The target was a SnoaL-like domain-containing protein from Arcobacter, and the binder was a nanobody. Every effect on binding described here came from a structure prediction model, as did the structures themselves, and none was measured at the bench.

Target sequence, possibly a single domain of the protein: MNFKQHAQNYALFFENLNRDLDINDYRIIFSEDIYFEDPFQKINDLSSLIKIFNHMYETLEEPSFNVTEIITKENISYLRWIFKYKTSKISKEYELFMGVSRVEFSSKGKVVSHIDYWDSGVNIYEKVPVLKYIIKYIKNKLKA

Starting nanobody: EVQLVESGGGLVQAGGSLRLSCVASGIILELTAIAWYRQPPGNERDWVATIYGELTLYADSVKGRFTVSRDNAKNTLYLQMNSLEPEDTATYYCWDRFRNIWGQGTLVTVSS

The two are predicted to dock like this:
Amino acid sequence: MNFKQHAQNYALFFENLNRDLDINDYRIIFSEDIYFEDPFQKINDLSSLIKIFNHMYETLEEPSFNVTEIITKENISYLRWIFKYKTSKISKEYELFMGVSRVEFSSKGKVVSHIDYWDSGVNIYEKVPVLKYIIKYIKNKLKA
Amino acid sequence: EVQLVESGGGLVQAGGSLRLSCVASGIILELTAIAWYRQPPGNERDWVATIYGELTLYADSVKGRFTVSRDNAKNTLYLQMNSLEPEDTATYYCWDRFRNIWGQGTLVTVSS
């Protein structure tokens, strides 16, 4: 199985997220010392990564990924995605944002590194009433 | 449409052997991760074994007794169960890990 197929499988994993998985279902996908980074945290073990996934399900309503593009060179893939979730349990409105993940596979096809790139300022901090004005002020000073 | 169908369950005496099959349609088993799970009566589903390419993993409770294999020409997953014990009594399911698709299950009953 080549790295393109591993990347396609990993995209399917995110598009079909399932809570309450056995840790061994993660071990077929991830190395025990998986490096994971997003705008909020850096971790280097599978147990911590599983906590991040569980936290997402605990704090967000109907979270979902749609992977829109995969570019693979050797054991490194870039996955462009759209993430969405409901604003409340009864809302029909979704929050949407886009990101890119750099994913590195081992020779056996396990994920050894996953780094997320997305805008936490626009998508998280600007949704806090007072903080959104501070962020917009800074953005206006930095725009060309 | 993706479909997984288990078969080969039945009643067997303790110490006996049984082979389960999972036939897939709409996916290629060689290109995905397929797992066996089991659900004992009145309990939650327990992981048994997974195959992904050439990688195989087994639960400690079944190591040395159970063997997972894949016949790529028949697009079929097998679970060979040897030295069966009454605690192996369960409904056995196959599962596509990446698509989160389950089969309907096949019942195995091990009598003492």

The site was largely helical, with target Q5, H6, N9, L12 and F13 on one stretch and N24, D25, I28 and I29 on another. The intervening loop added N16, N18, L21 and D22, while the target's M1 and its segment from K108 to K110 completed the surface. Numbering is sequential along each chain and follows no antibody scheme. Each design was made from the best one so far, which I call the template.

## Design 1: L57F

L57F left the nanobody's predicted hold on the target far looser than the template's. In CDR2, the leucine had rested against target R27 and I28. With phenylalanine the nanobody could not be placed reliably, so I can only suggest that the rigid ring fitted poorly there. The mutation was dropped.

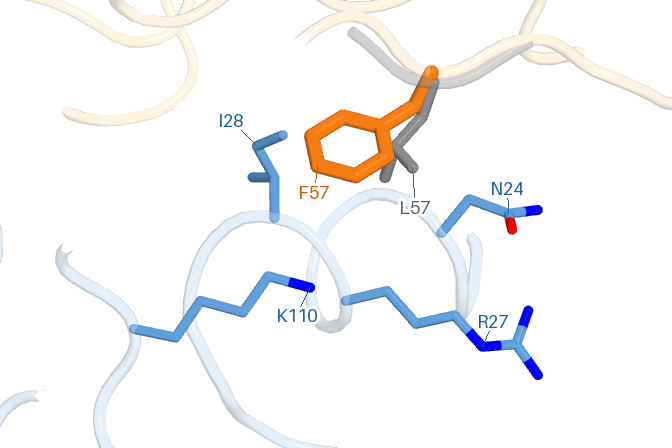
L57F laid onto the template's pose, with the old side chain in gray, the new one in orange, and target N24, R27, I28 and K110 in blue. The close-ups each come from a single predicted structure, whose polar contacts are dashed; the text follows the consensus of the predictions, so the two can differ.

## Design 2: Y52A

With Y52A, the modelled association seemed to deteriorate sharply. This CDR2 tyrosine had packed against target M1, H6 and I28 and hydrogen-bonded to H6 and N9. Alanine has neither the ring nor the hydroxyl, which probably explains why no convincing complex emerged. The template kept Y52.

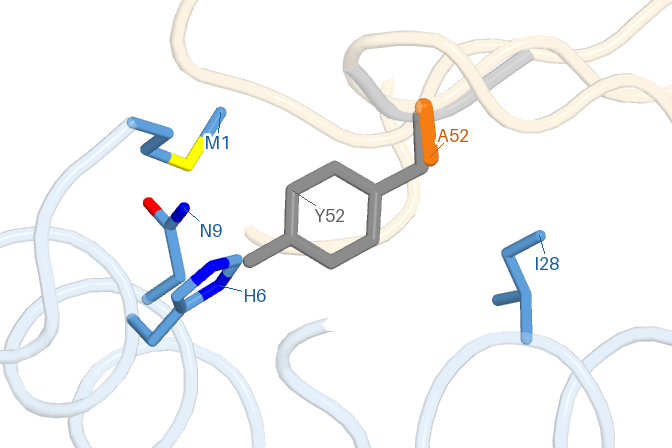
Y52A overlaid on the template's pose, beside target M1, H6, N9 and I28.

## Design 3: Y52W

Think of Y52W as a large downgrade to predicted binding. The nanobody shifted, and the tryptophan lay against target N9, L12 and I28, without the tyrosine's hydrogen bonds or its packing on M1 and H6. Binder L31 also let go of target Q5 and N9, and binder Y37 lost its hydrogen bond to target D25. A larger ring apparently could not reproduce the tyrosine's fit, and it was not retained.

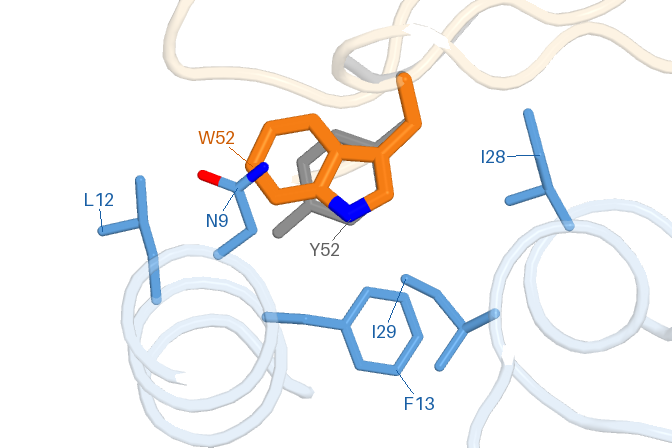
Y52W with the old binder laid onto the new pose, showing target N9, L12, F13, I28 and I29.

## Design 4: F98Q

The way I see it, F98Q was a heavy loss for computed binding. In CDR3, F98 had sat against target N9, F13 and I29, with its backbone hydrogen-bonded to target N16. The variant had no trustworthy pose, plausibly because a polar amide was a poor partner for that mostly hydrophobic patch. The template stood.

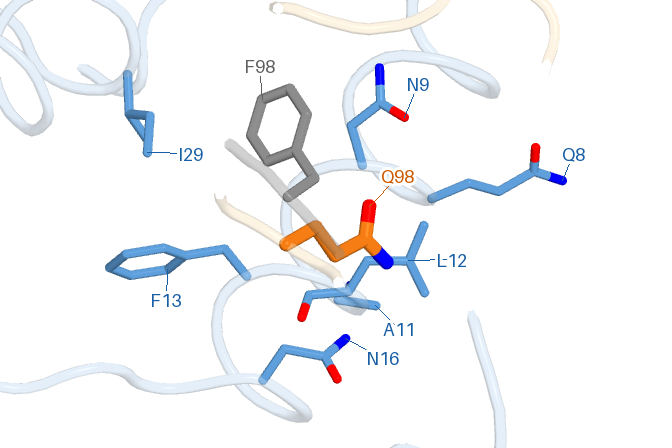
F98Q placed on the template's pose, among target residues including N9, L12, F13, N16 and I29.

## Design 5: L31V

So, L31V versus the template: the variant was predicted to bind much more weakly. L31, in CDR1, had packed on target Q5 and made a backbone hydrogen bond to target N9. Valine is shorter and branches closer to the backbone, which might have disturbed either interaction, though the complex was too uncertain to tell. Leucine stayed.

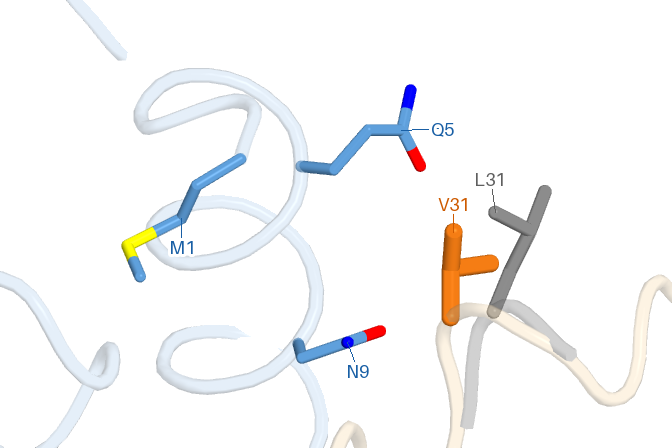
L31V beside target M1, Q5 and N9.

## Design 6: F98L

F98L greatly loosened the modelled grip relative to the template. Leucine still offered a hydrophobic side chain where the ring had met target N9, F13 and I29, yet no dependable binding mode was found. Taken with F98Q, this suggested that the patch needed the size or flat face of the ring as well as its greasiness. F98 was kept.

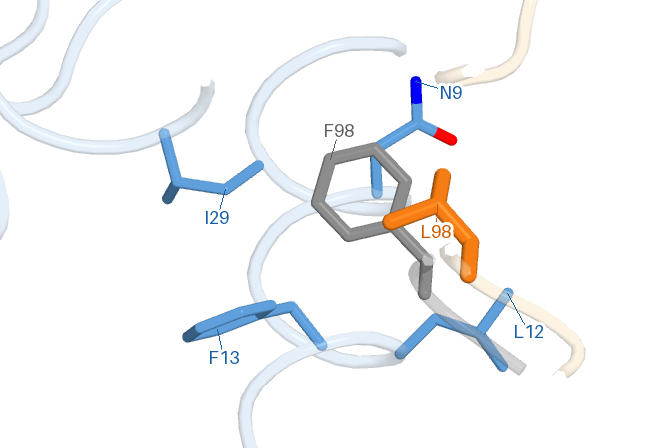
F98L with target N9, L12, F13 and I29.

## Design 7: L31F

With L31F, the predicted association appeared to worsen badly. The model could not settle on a pose, so the fate of the old contacts with target Q5 and N9 was unreadable. Since a smaller and a larger hydrophobic residue had both fared poorly, I inferred that leucine's particular shape mattered. The template was unchanged.

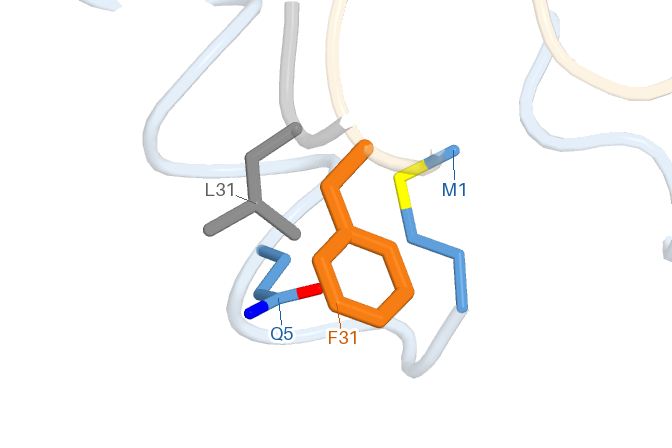
L31F next to target M1 and Q5.

## Design 8: R99S

R99S amounted to a major downgrade in expected binding. This CDR3 arginine had only grazed target L12 and N16, yet the serine variant could not be positioned with any confidence. Such light contacts did not explain so large an effect. The mutation was discarded.

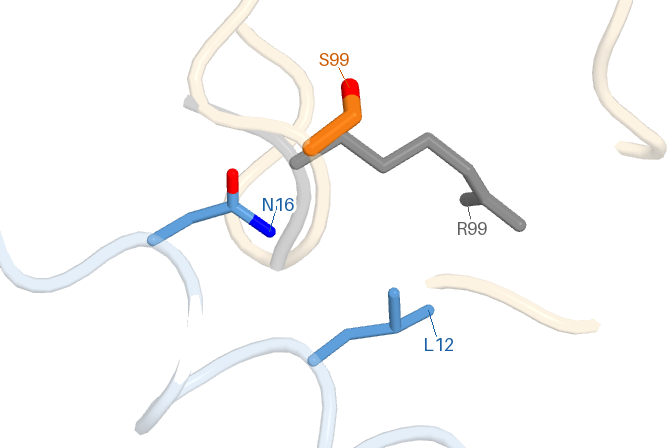
R99S superimposed on the template's pose, near target L12 and N16.

## Design 9: R97I

As I read it, R97I was a gain for predicted binding. The CDR3 arginine had packed against target F13, D25 and I29 and hydrogen-bonded to the backbone of D25. Isoleucine kept only the packing on D25, and binder L57 also lost touch with target R27, so the contacts alone did not account for the gain. Perhaps holding a long, charged side chain against hydrophobic residues had cost more than it returned. This design became the template.

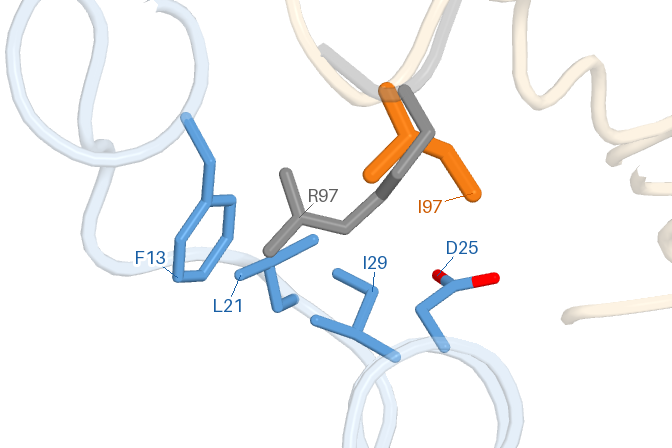
R97I with target F13, L21, D25 and I29.

## Design 10: A35R

Set against the new template, the A35R variant was computed to bind far more weakly. In CDR1, A35 had merely brushed target D25, whereas arginine formed a salt bridge with it. At the same time, the binder's framework residue Y37 lost its hydrogen bond to that aspartate. The arginine may have displaced a better-placed partner while paying to shed its own water. The template remained R97I alone.

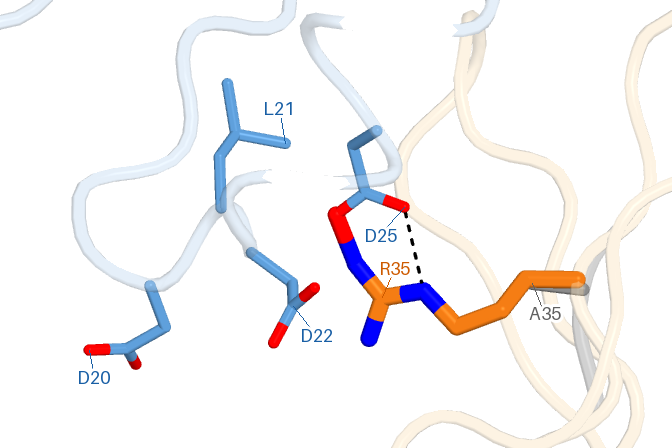
A35R beside target D20, L21, D22 and D25.

## Design 11: L57D

L57D left the predicted hold tighter than the template's. The leucine had leaned on target I28, but the aspartate made no lasting contact with the target. Binder W47 also came away from target D22, and binder I97 from target D25, so the contacts offered no direct explanation. A small acidic residue might have suited an exposed edge near target R27, where bulky phenylalanine had not. L57D joined R97I in the template.

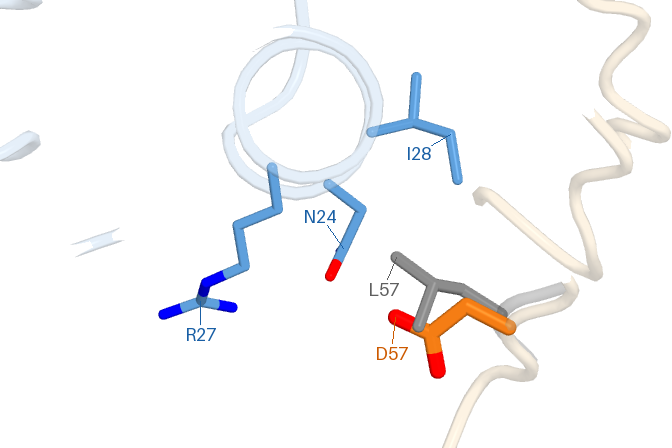
L57D near target N24, R27 and I28.

## Design 12: Y52F

With Y52F, the computed association seemed to fall off steeply. The hydrogen bonds to target H6 and N9 vanished and the pose moved, taking the ring off M1 and H6 to lie against N9, F13, I28 and I29. Binder I97 gained packing on target D25, and binder F98 on target L12 and N16, but binder L31 and L55 lost their contacts with target Q5, N9 and K108. Only a hydroxyl had been removed, so that group probably helped set the register of the interface. Tyrosine stayed.

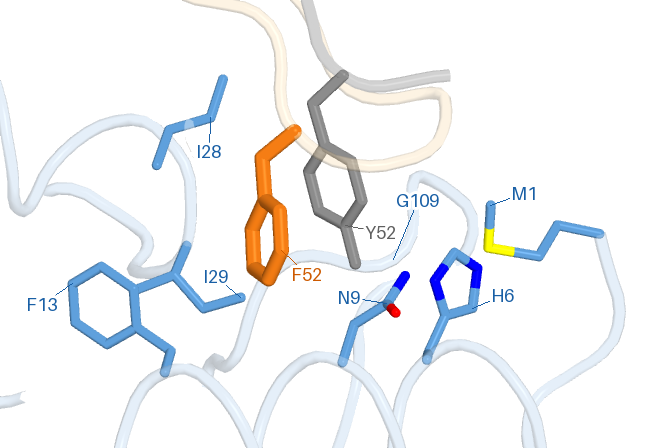
Y52F among target M1, H6, N9, F13, I28, I29 and G109.

## Design 13: Y52T

Think of Y52T as a severe downgrade to modelled binding. Threonine scarcely reached target I28 and made none of the tyrosine's contacts with M1, H6 or N9. Binder I97 picked up packing on target D25, I28 and I29, which did not compensate. A hydroxyl was presumably of little use without the ring to carry it to its partners. The mutation was set aside.

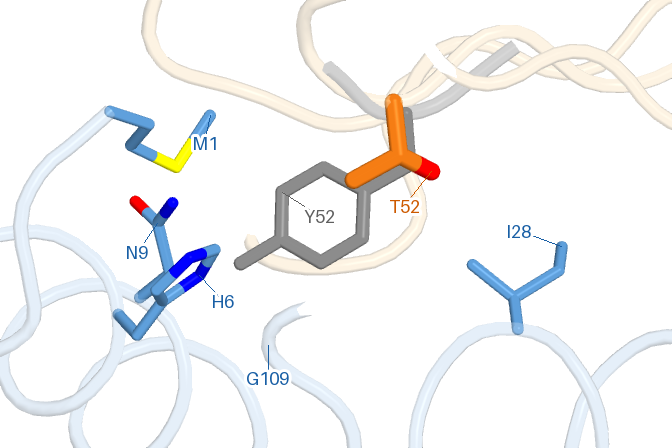
Y52T with target M1, H6, N9, I28 and G109.

## Design 14: W95H

To my eye, W95H was more or less a non-event for predicted binding. The CDR3 tryptophan had covered target L21 and D25, while histidine only skimmed D25. Binder N100 stopped packing on target N18, but binder Y37 gained packing on target D22, and binder I97 on target D25. These adjustments may have offset the smaller ring. With no clear benefit, the template kept W95.

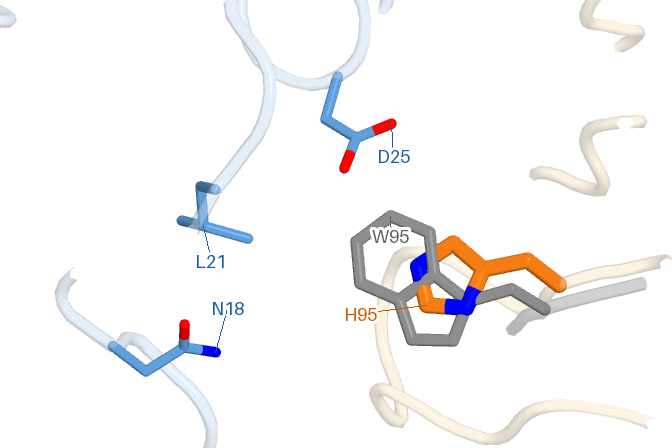
W95H beside target N18, L21 and D25.

## Design 15: Y52W

So, Y52W again, now versus the template carrying R97I and L57D: the variant was predicted to bind much more weakly. This time tryptophan preserved the packing on target M1, H6 and I28 and added G109, but the hydrogen bonds to H6 and N9 were missing. Binder I97 reached target I29, and binder F98 traded its backbone hydrogen bond with target N16 for one with the backbone of target F13. Even well-placed packing apparently could not replace the tyrosine's polar contacts, and the mutation was not adopted.

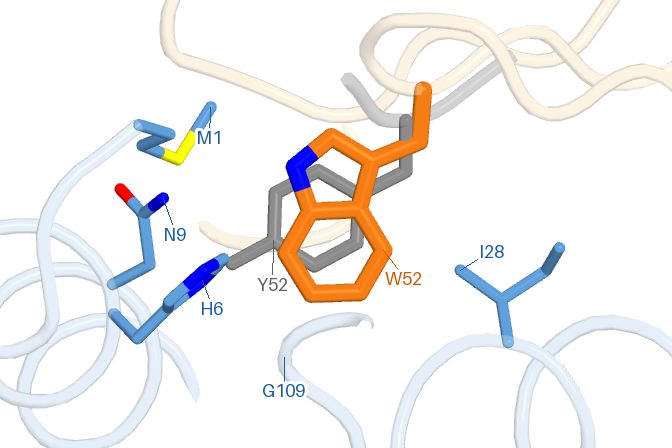
Y52W with target M1, H6, N9, I28 and G109.

## The final design and what the target favored

The best design carried R97I and L57D, and it was predicted to bind far better than the starting nanobody, with a confidently modelled interface.

Final nanobody: EVQLVESGGGLVQAGGSLRLSCVASGIILELTAIAWYRQPPGNERDWVATIYGELTDYADSVKGRFTVSRDNAKNTLYLQMNSLEPEDTATYYCWDIFRNIWGQGTLVTVSS

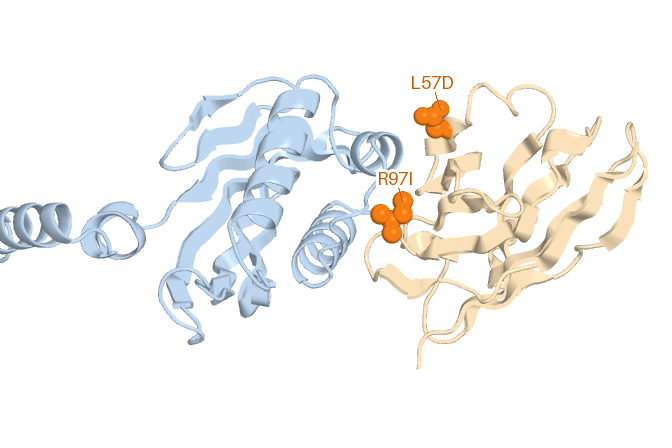
The whole final complex, with the target in pale blue, the binder in pale orange, and the side chains that differ from the start as orange spheres.

The predictions favored a tyrosine at binder position 52, with its ring against target M1, H6 and I28 and hydrogen bonds to H6 and N9. They also favored phenylalanine at 98, against target N9, F13 and I29, and leucine at 31, beside target Q5 and N9. Binder R99, which ended up against target L12, was worth keeping for less obvious reasons. Target D25 seemed best served by a hydrogen bond from binder Y37, with a small residue left at 35.

Around this core, binder W47 met target N24, binder T50 and L55 met target I28, and binder N100 met target N18, with L55 also reaching target K108 and K110. Like Y37, these positions were never mutated, so their preferences remained untested. Binder position 95 tolerated histidine in place of tryptophan.

The predicted gains came from isoleucine in place of arginine at 97 and from a small acidic residue at 57, even though both gave up contacts. The changes to avoid were a bulky ring at 57, arginine at 35, serine at 99, and the seemingly conservative swaps at 31, 52 and 98, where the models favored leucine, tyrosine and phenylalanine over every alternative tried.